A binder for the PemK/MazF family toxin of a Gryllotalpicola type II toxin-antitoxin system faces a chemically mixed site, where nonpolar side chains lie beside charged groups and exposed backbone. Covering such a surface means displacing water without leaving polar groups unpartnered. All structures and binding outcomes here are computed, and none has been tested by experiment.

Target sequence: MGVLAVGEIVAVDFPFTDGSRLKRRPAMVVASMTRGDAVVSYITSQPQPGSVLLPSRFVSTTGGGLPLDSFIRPEKLYTVGPSAVVRRLGEADRRVVHEVLARLRELFTPR

Starting minibinder, 63 residues: DRLEKELDKLKEAVKDSKNAPLDEKEKLQLEGAFIGLAFQARGDEKLLKKINDAFIEFDEVNQ

Predicted starting complex, target first:
Amino acid sequence: MGVLAVGEIVAVDFPFTDGSRLKRRPAMVVASMTRGDAVVSYITSQPQPGSVLLPSRFVSTTGGGLPLDSFIRPEKLYTVGPSAVVRRLGEADRRVVHEVLARLRELFTPR
Amino acid sequence: DRLEKELDKLKEAVKDSKNAPLDEKEKLQLEGAFIGLAFQARGDEKLLKKINDAFIEFDEVNQ
């Protein structure tokens, strides 16, 4: 597993809401950290207020891509280790990545 | 502190980009590094302010 880059779409195993099992979901890499950990933004199939549209055509298909248009929730951030990353699905169009990063920057900007 | 040293590295990268301009992919990766550092620094308002100030300089140099 190579180094994860910002803008990559990956399949990640997340704990189910009851904590008893894992659910595999796509997520966008928004930061790389030391020791191979990454910060990812959660991706869902259902539109929600504040989510960023990620059309399936805007994800490269070299790792299988995304089958459906999806929505990134920039504020839903997780730190994931290399073992939680199941596979790389593709790279998102940089315009979508820029929008997600802009939203995250606002989230962390002191006011 | 480890996060302060990481911030110094990012500031150096911004400084270096004045003389060796970053391409779009490199800008994106550096922007992500700032966000990753801010995520790790959550709860530390003084460090977050320092990170944000450096991020503003990144904008002025690169965007």

Each step mutates the running best and is compared with it. Residues belong to the binder unless identified as the target's.

Following the introduction of serine in place of Phe39 and aspartate in place of Ile56, the complex shows impaired predicted binding. On helix 2, Phe39 rests against target Val39, Leu77 and Phe108, whereas serine reaches only the last. Asp56 on helix 3 gains a salt bridge to target Arg105, while Lys25 loses its bridge to target Glu91. Reduced nonpolar coverage is a plausible cause, although the mutations are not tested separately.

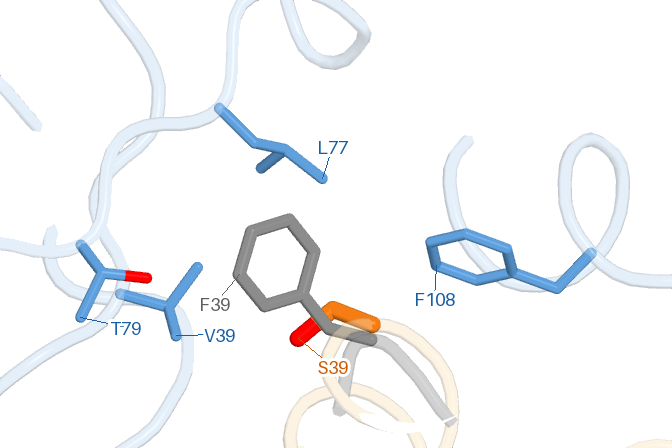
Serine in place of Phe39 near target Val39, Leu77 and Phe108, with the old side chain gray, the new one orange and target residues blue. The close-ups each come from a single predicted structure, whose polar contacts are dashed; the text follows the consensus of the predictions, so the two can differ.

With tyrosine in place of Lys49 and histidine in place of Asn52, predicted binding rises. Lys49 on helix 3 only grazes target Pro110, but tyrosine lies against it and hydrogen-bonds to the backbone of target Arg111. His52 preserves its position's contact with the proline. Aromatic rings often pair well with proline, which may explain the joint gain. Both mutations are carried forward.

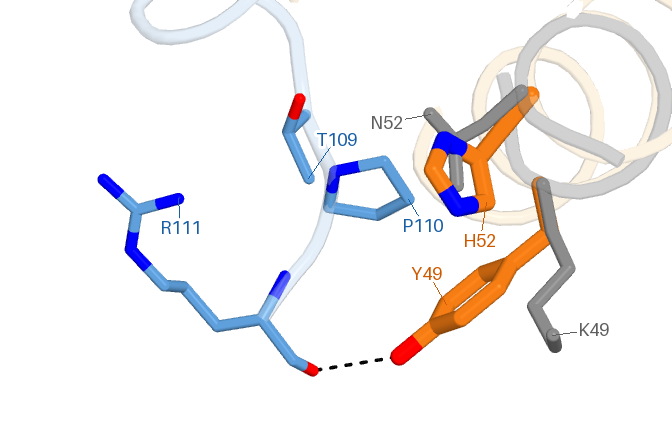
Tyrosine in place of Lys49 and histidine in place of Asn52, beside target Thr109, Pro110 and Arg111.

For arginine in place of Lys25 and methionine in place of Glu31, computed affinity is retained from the running best. On helix 2, Arg25 forms a salt bridge with target Glu91 but approaches the like charge of target Arg94. Met31 keeps contact with target Leu101 and adds target His98. Gains and costs may cancel, and neither mutation is kept.

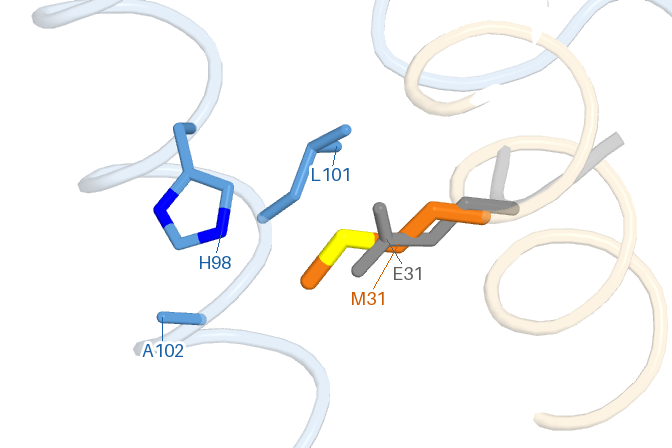
Methionine in place of Glu31, near target His98 and Leu101.

The variant with leucine in place of Phe55 is predicted to engage the target far more strongly. Either side chain on helix 3 lies against target Arg105, but Glu31 now also meets that arginine and forms a salt bridge, and Gln29 gains a hydrogen bond to target Ser32. The smaller leucine may leave room for the charges to pair. It joins the running best.

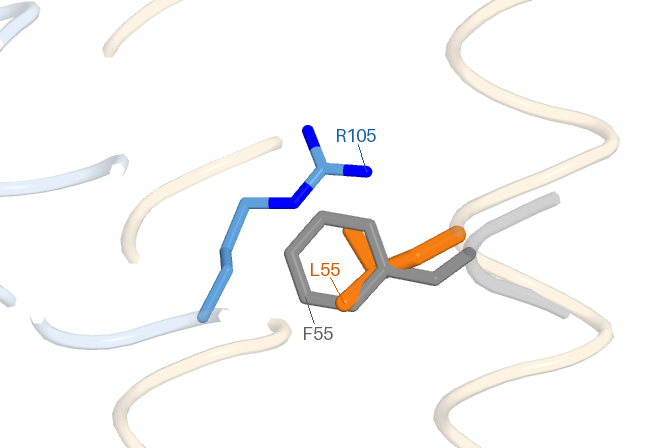
Leucine in place of Phe55, beside target Arg105.

Following the introduction of aspartate in place of Gln29, modelled binding is essentially unchanged. This helix 2 position keeps its hydrogen bond to the backbone of target Val6 and loses the one to target Ser32, which therefore seems dispensable. Glutamine stays.

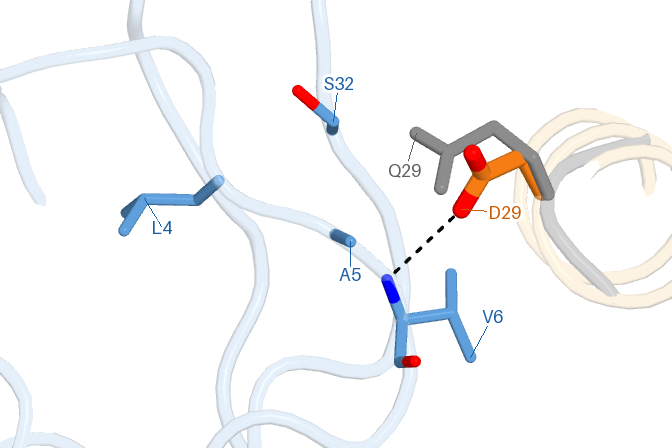
Aspartate in place of Gln29, near target Val6 and Ser32.

With glycine in place of Ala38 and alanine in place of Leu48, predicted binding falls sharply. Gly38 gives up most of the contact with target Phe108, while Ala48 on helix 3 still reaches target Pro110. Gln29 also loses its bond to target Ser32. Both mutations remove nonpolar bulk and glycine may destabilize helix 2, so either could be responsible.

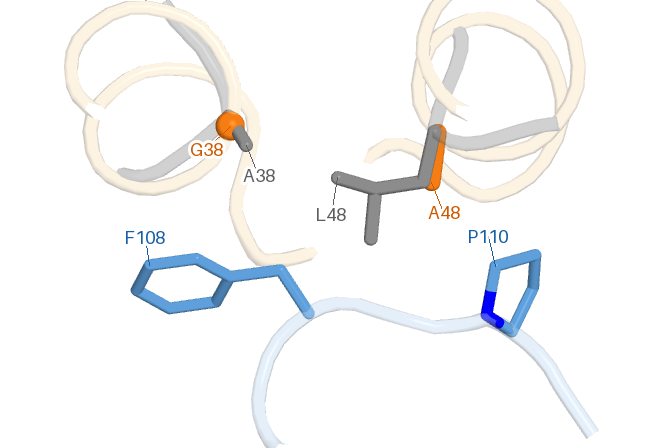
Glycine in place of Ala38 and alanine in place of Leu48, near target Phe108 and Pro110.

For tryptophan in place of Glu31 and tyrosine in place of Phe39, computed affinity is greatly diminished versus the running best. Trp31 spreads across target His98, Leu101, Ala102 and Arg105 but forfeits the salt bridge, and Ile35 loses contact with target Leu101. Tyr39 keeps the partners of phenylalanine while bringing a hydroxyl into nonpolar surroundings. Lost charge pairing, crowding and hydroxyl burial are all possible costs.

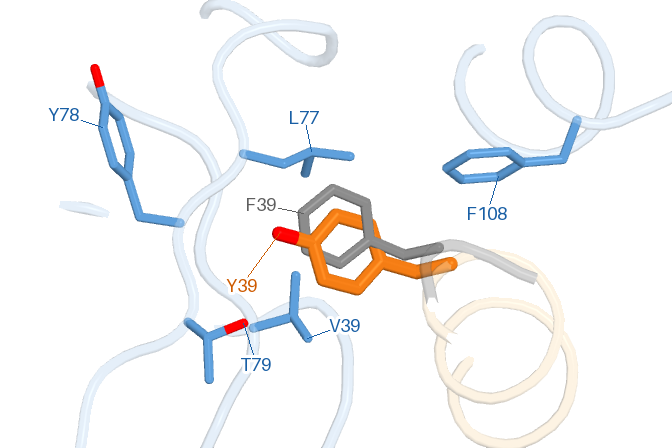
Tyrosine in place of Phe39, near target Val39, Leu77 and Phe108.

The variant with asparagine in place of both Asp23 and His52 is expected to hold steady in its engagement. Loop position 23 has no lasting target contact in either form. Asn52 trades contact with target Pro110 for hydrogen bonds to target Thr109 and the backbone of target Phe108, apparently an even exchange. The running best stands.

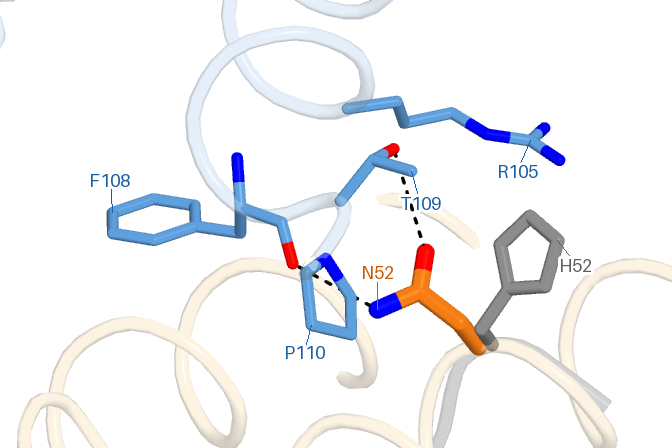
Asparagine in place of His52, near target Phe108, Thr109 and Pro110.

Following the introduction of histidine in place of Gln29, the complex shows about the same predicted binding. The hydrogen bonds to target Val6 and Ser32 give way to glancing contact, while Leu28 settles against that valine. The bonds appear replaceable, but histidine is not adopted.

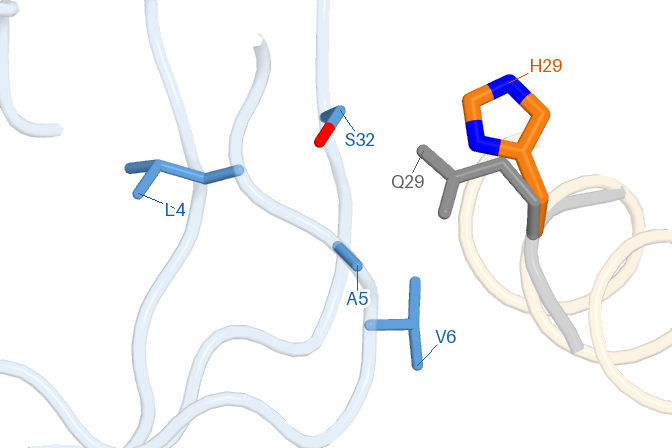
Histidine in place of Gln29, near target Val6 and Ser32.

With methionine in place of Gln29 and arginine in place of Tyr49, modelled binding stays level. Met29 exchanges hydrogen bonding for nonpolar contact with target Ala5 and Val6. Arg49 remains against target Pro110 without bonding to target Arg111, and Lys25 loses its salt bridge. Both mutated positions seem tolerant, and neither change is kept.

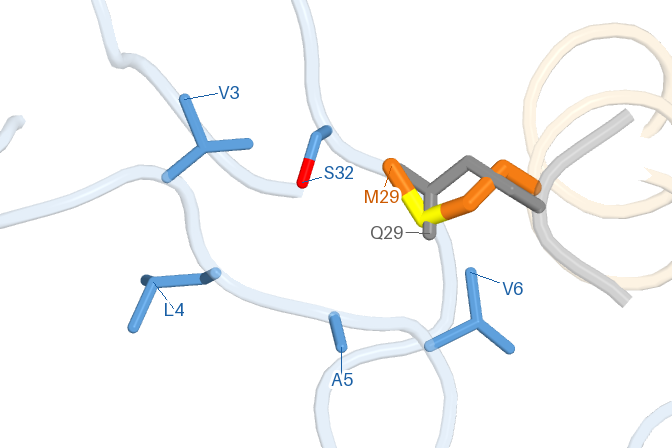
Methionine in place of Gln29, near target Ala5, Val6 and Ser32.

For histidine in place of Arg42 and phenylalanine in place of Tyr49, predicted affinity is retained. Loop position 42 loses a marginal contact with target Phe108. Phe49 still covers target Pro110 but cannot hydrogen-bond to target Arg111, suggesting that the tyrosine hydroxyl adds little. The running best is unchanged.

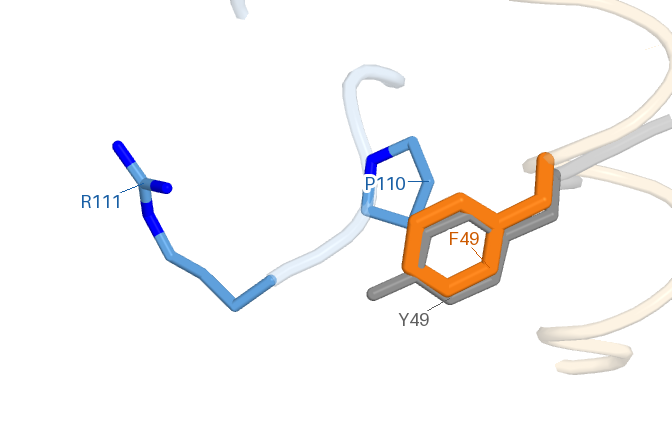
Phenylalanine in place of Tyr49, beside target Pro110 and Arg111.

The variant with methionine in place of Glu24 and aspartate in place of Glu31 is predicted to engage more weakly. On helix 2, Met24 largely withdraws from target Arg94. Asp31 keeps the salt bridge to target Arg105 but no longer lies along that side chain, and Ile35 loses target Leu101. A looser fit from either mutation could explain the decline.

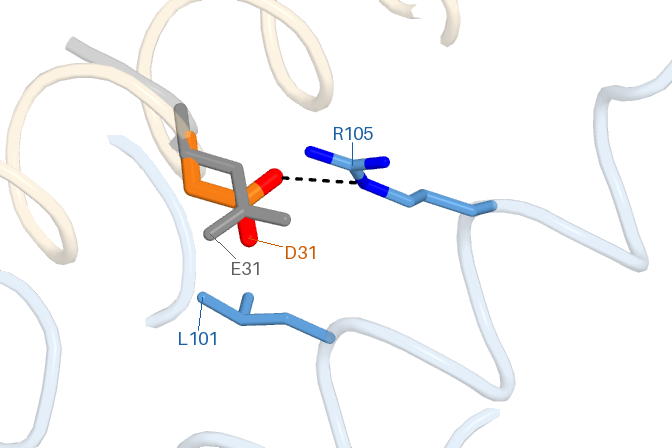
Aspartate in place of Glu31, near target Leu101 and Arg105.

Following the introduction of asparagine in place of Leu3 and lysine in place of Glu45, the complex shows improved predicted binding. Position 3 on helix 1 makes no stable target contact, and Lys45 on helix 3 only brushes target Pro110 and Arg111. Elsewhere, Leu28 gains contact with target Val6, Arg42 with target Phe108, and Gln29 bonds to the backbone of target Leu4. The benefit may be indirect, since the mutated residues' own contacts do not explain it. Both mutations are carried forward.

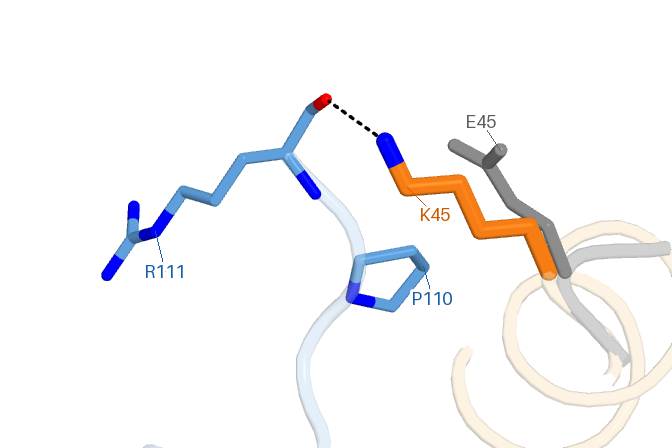
Lysine in place of Glu45, near target Pro110 and Arg111.

With aspartate in place of Glu24 and isoleucine in place of Leu55, computed binding falls. The shorter Asp24 loses a salt bridge to target Arg94, Lys25 loses its bridge to target Glu91, and Ile55 scarcely reaches target Arg105. Side-chain length, branching or both seem to matter even when chemical class is conserved.

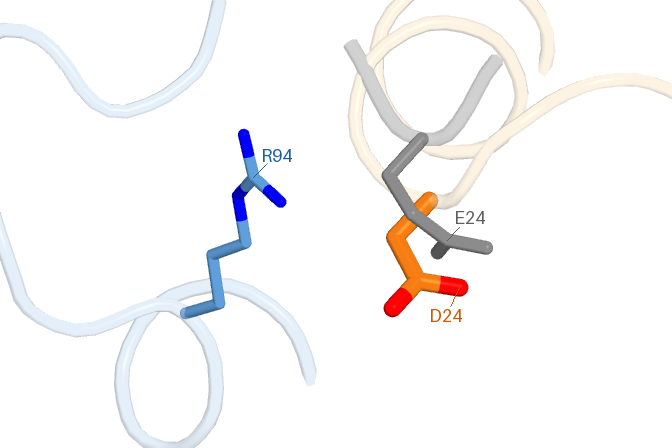
Aspartate in place of Glu24, beside target Arg94.

For tryptophan in place of Leu48 and leucine in place of His52, predicted affinity is greatly diminished. Position 48 shifts from target Pro110 to target Phe108, while Leu52 sits closer against target Thr109 and Pro110. The distant Glu24 salt bridge and the Leu28 contact with target Val6 disappear, suggesting that the added bulk may displace the binder.

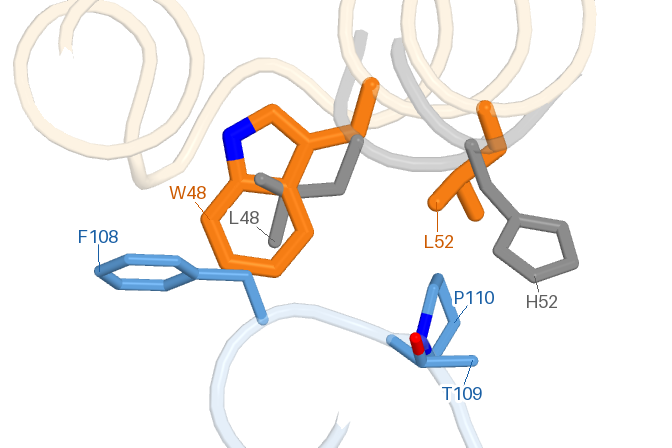
Tryptophan in place of Leu48 and leucine in place of His52, near target Phe108, Thr109 and Pro110.

The variant with threonine in place of Ile35 and glutamine in place of Asp59 is expected to engage far more weakly. Ile35 spans target Leu101, Leu104 and Arg105, whereas the smaller, polar threonine keeps only target Leu104. On helix 3, neutral Gln59 loses the salt bridge to target Arg105. The two losses cannot be weighed separately.

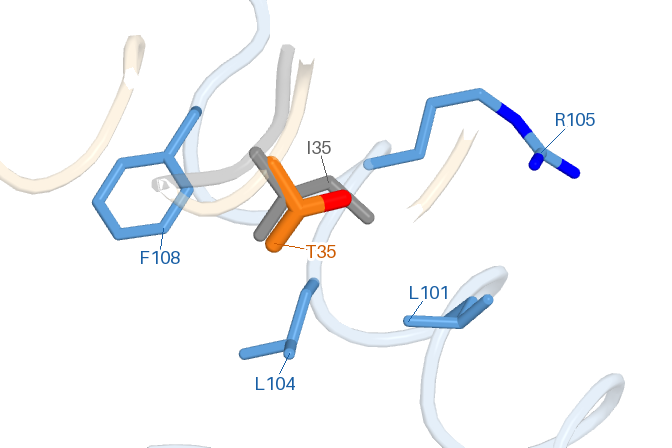
Threonine in place of Ile35, near target Leu101, Leu104 and Arg105.

Following the introduction of valine in place of Leu28 and glutamate in place of Asp59, the complex shows severely impaired predicted binding. Val28 on helix 2 keeps target Val6 but falls short of target Val97. Glu59 preserves the bridge to target Arg105, while Glu24 loses its bridge and Gln29 its bonds to target Leu4 and Ser32. The shorter reach of valine is a plausible cause, though glutamate may contribute.

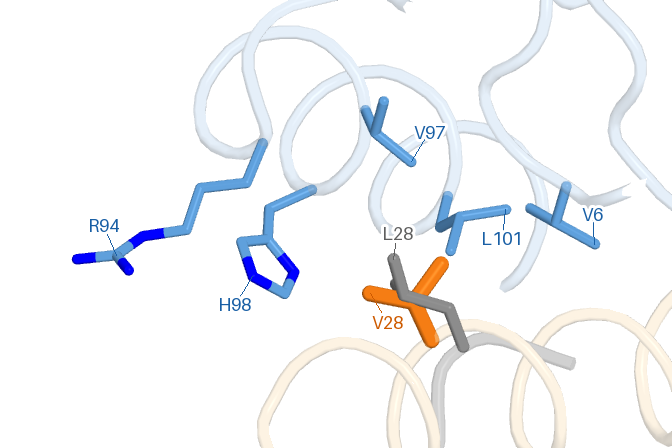
Valine in place of Leu28, near target Val6 and Val97.

The overall best design carries asparagine in place of Leu3, lysine in place of Glu45, tyrosine in place of Lys49, histidine in place of Asn52 and leucine in place of Phe55. Its predicted binding is far better than that of the start.

Final sequence: DRNEKELDKLKEAVKDSKNAPLDEKEKLQLEGAFIGLAFQARGDKKLLYKIHDALIEFDEVNQ

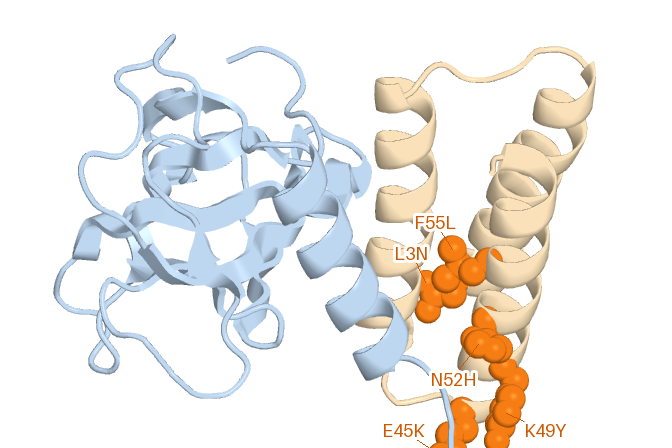
The final complex, with the target pale blue, the binder pale orange and side chains that differ from the start as orange spheres.

The predictions favor a closely fitted nonpolar face on helix 2: Leu28 against target Val6 and Val97, Ile35 against target Leu101 and Leu104, Ala38 against target Phe108, and Phe39 against target Val39, Leu77 and Phe108. Around target Arg105 they favor the acids Glu31 and Asp59 together with leucine rather than phenylalanine at position 55, the only gain traced to a single mutation. Leu48 and Tyr49 cover target Pro110, while Glu24 and Lys25 complement target Arg94 and Glu91. Positions 29, 49 and 52 allow some variety.

On the evidence of paired mutations, the predictions disfavor smaller or more polar side chains on the nonpolar face, tryptophan at position 31 or 48, shorter acids at position 24 or 31, and isoleucine at position 55.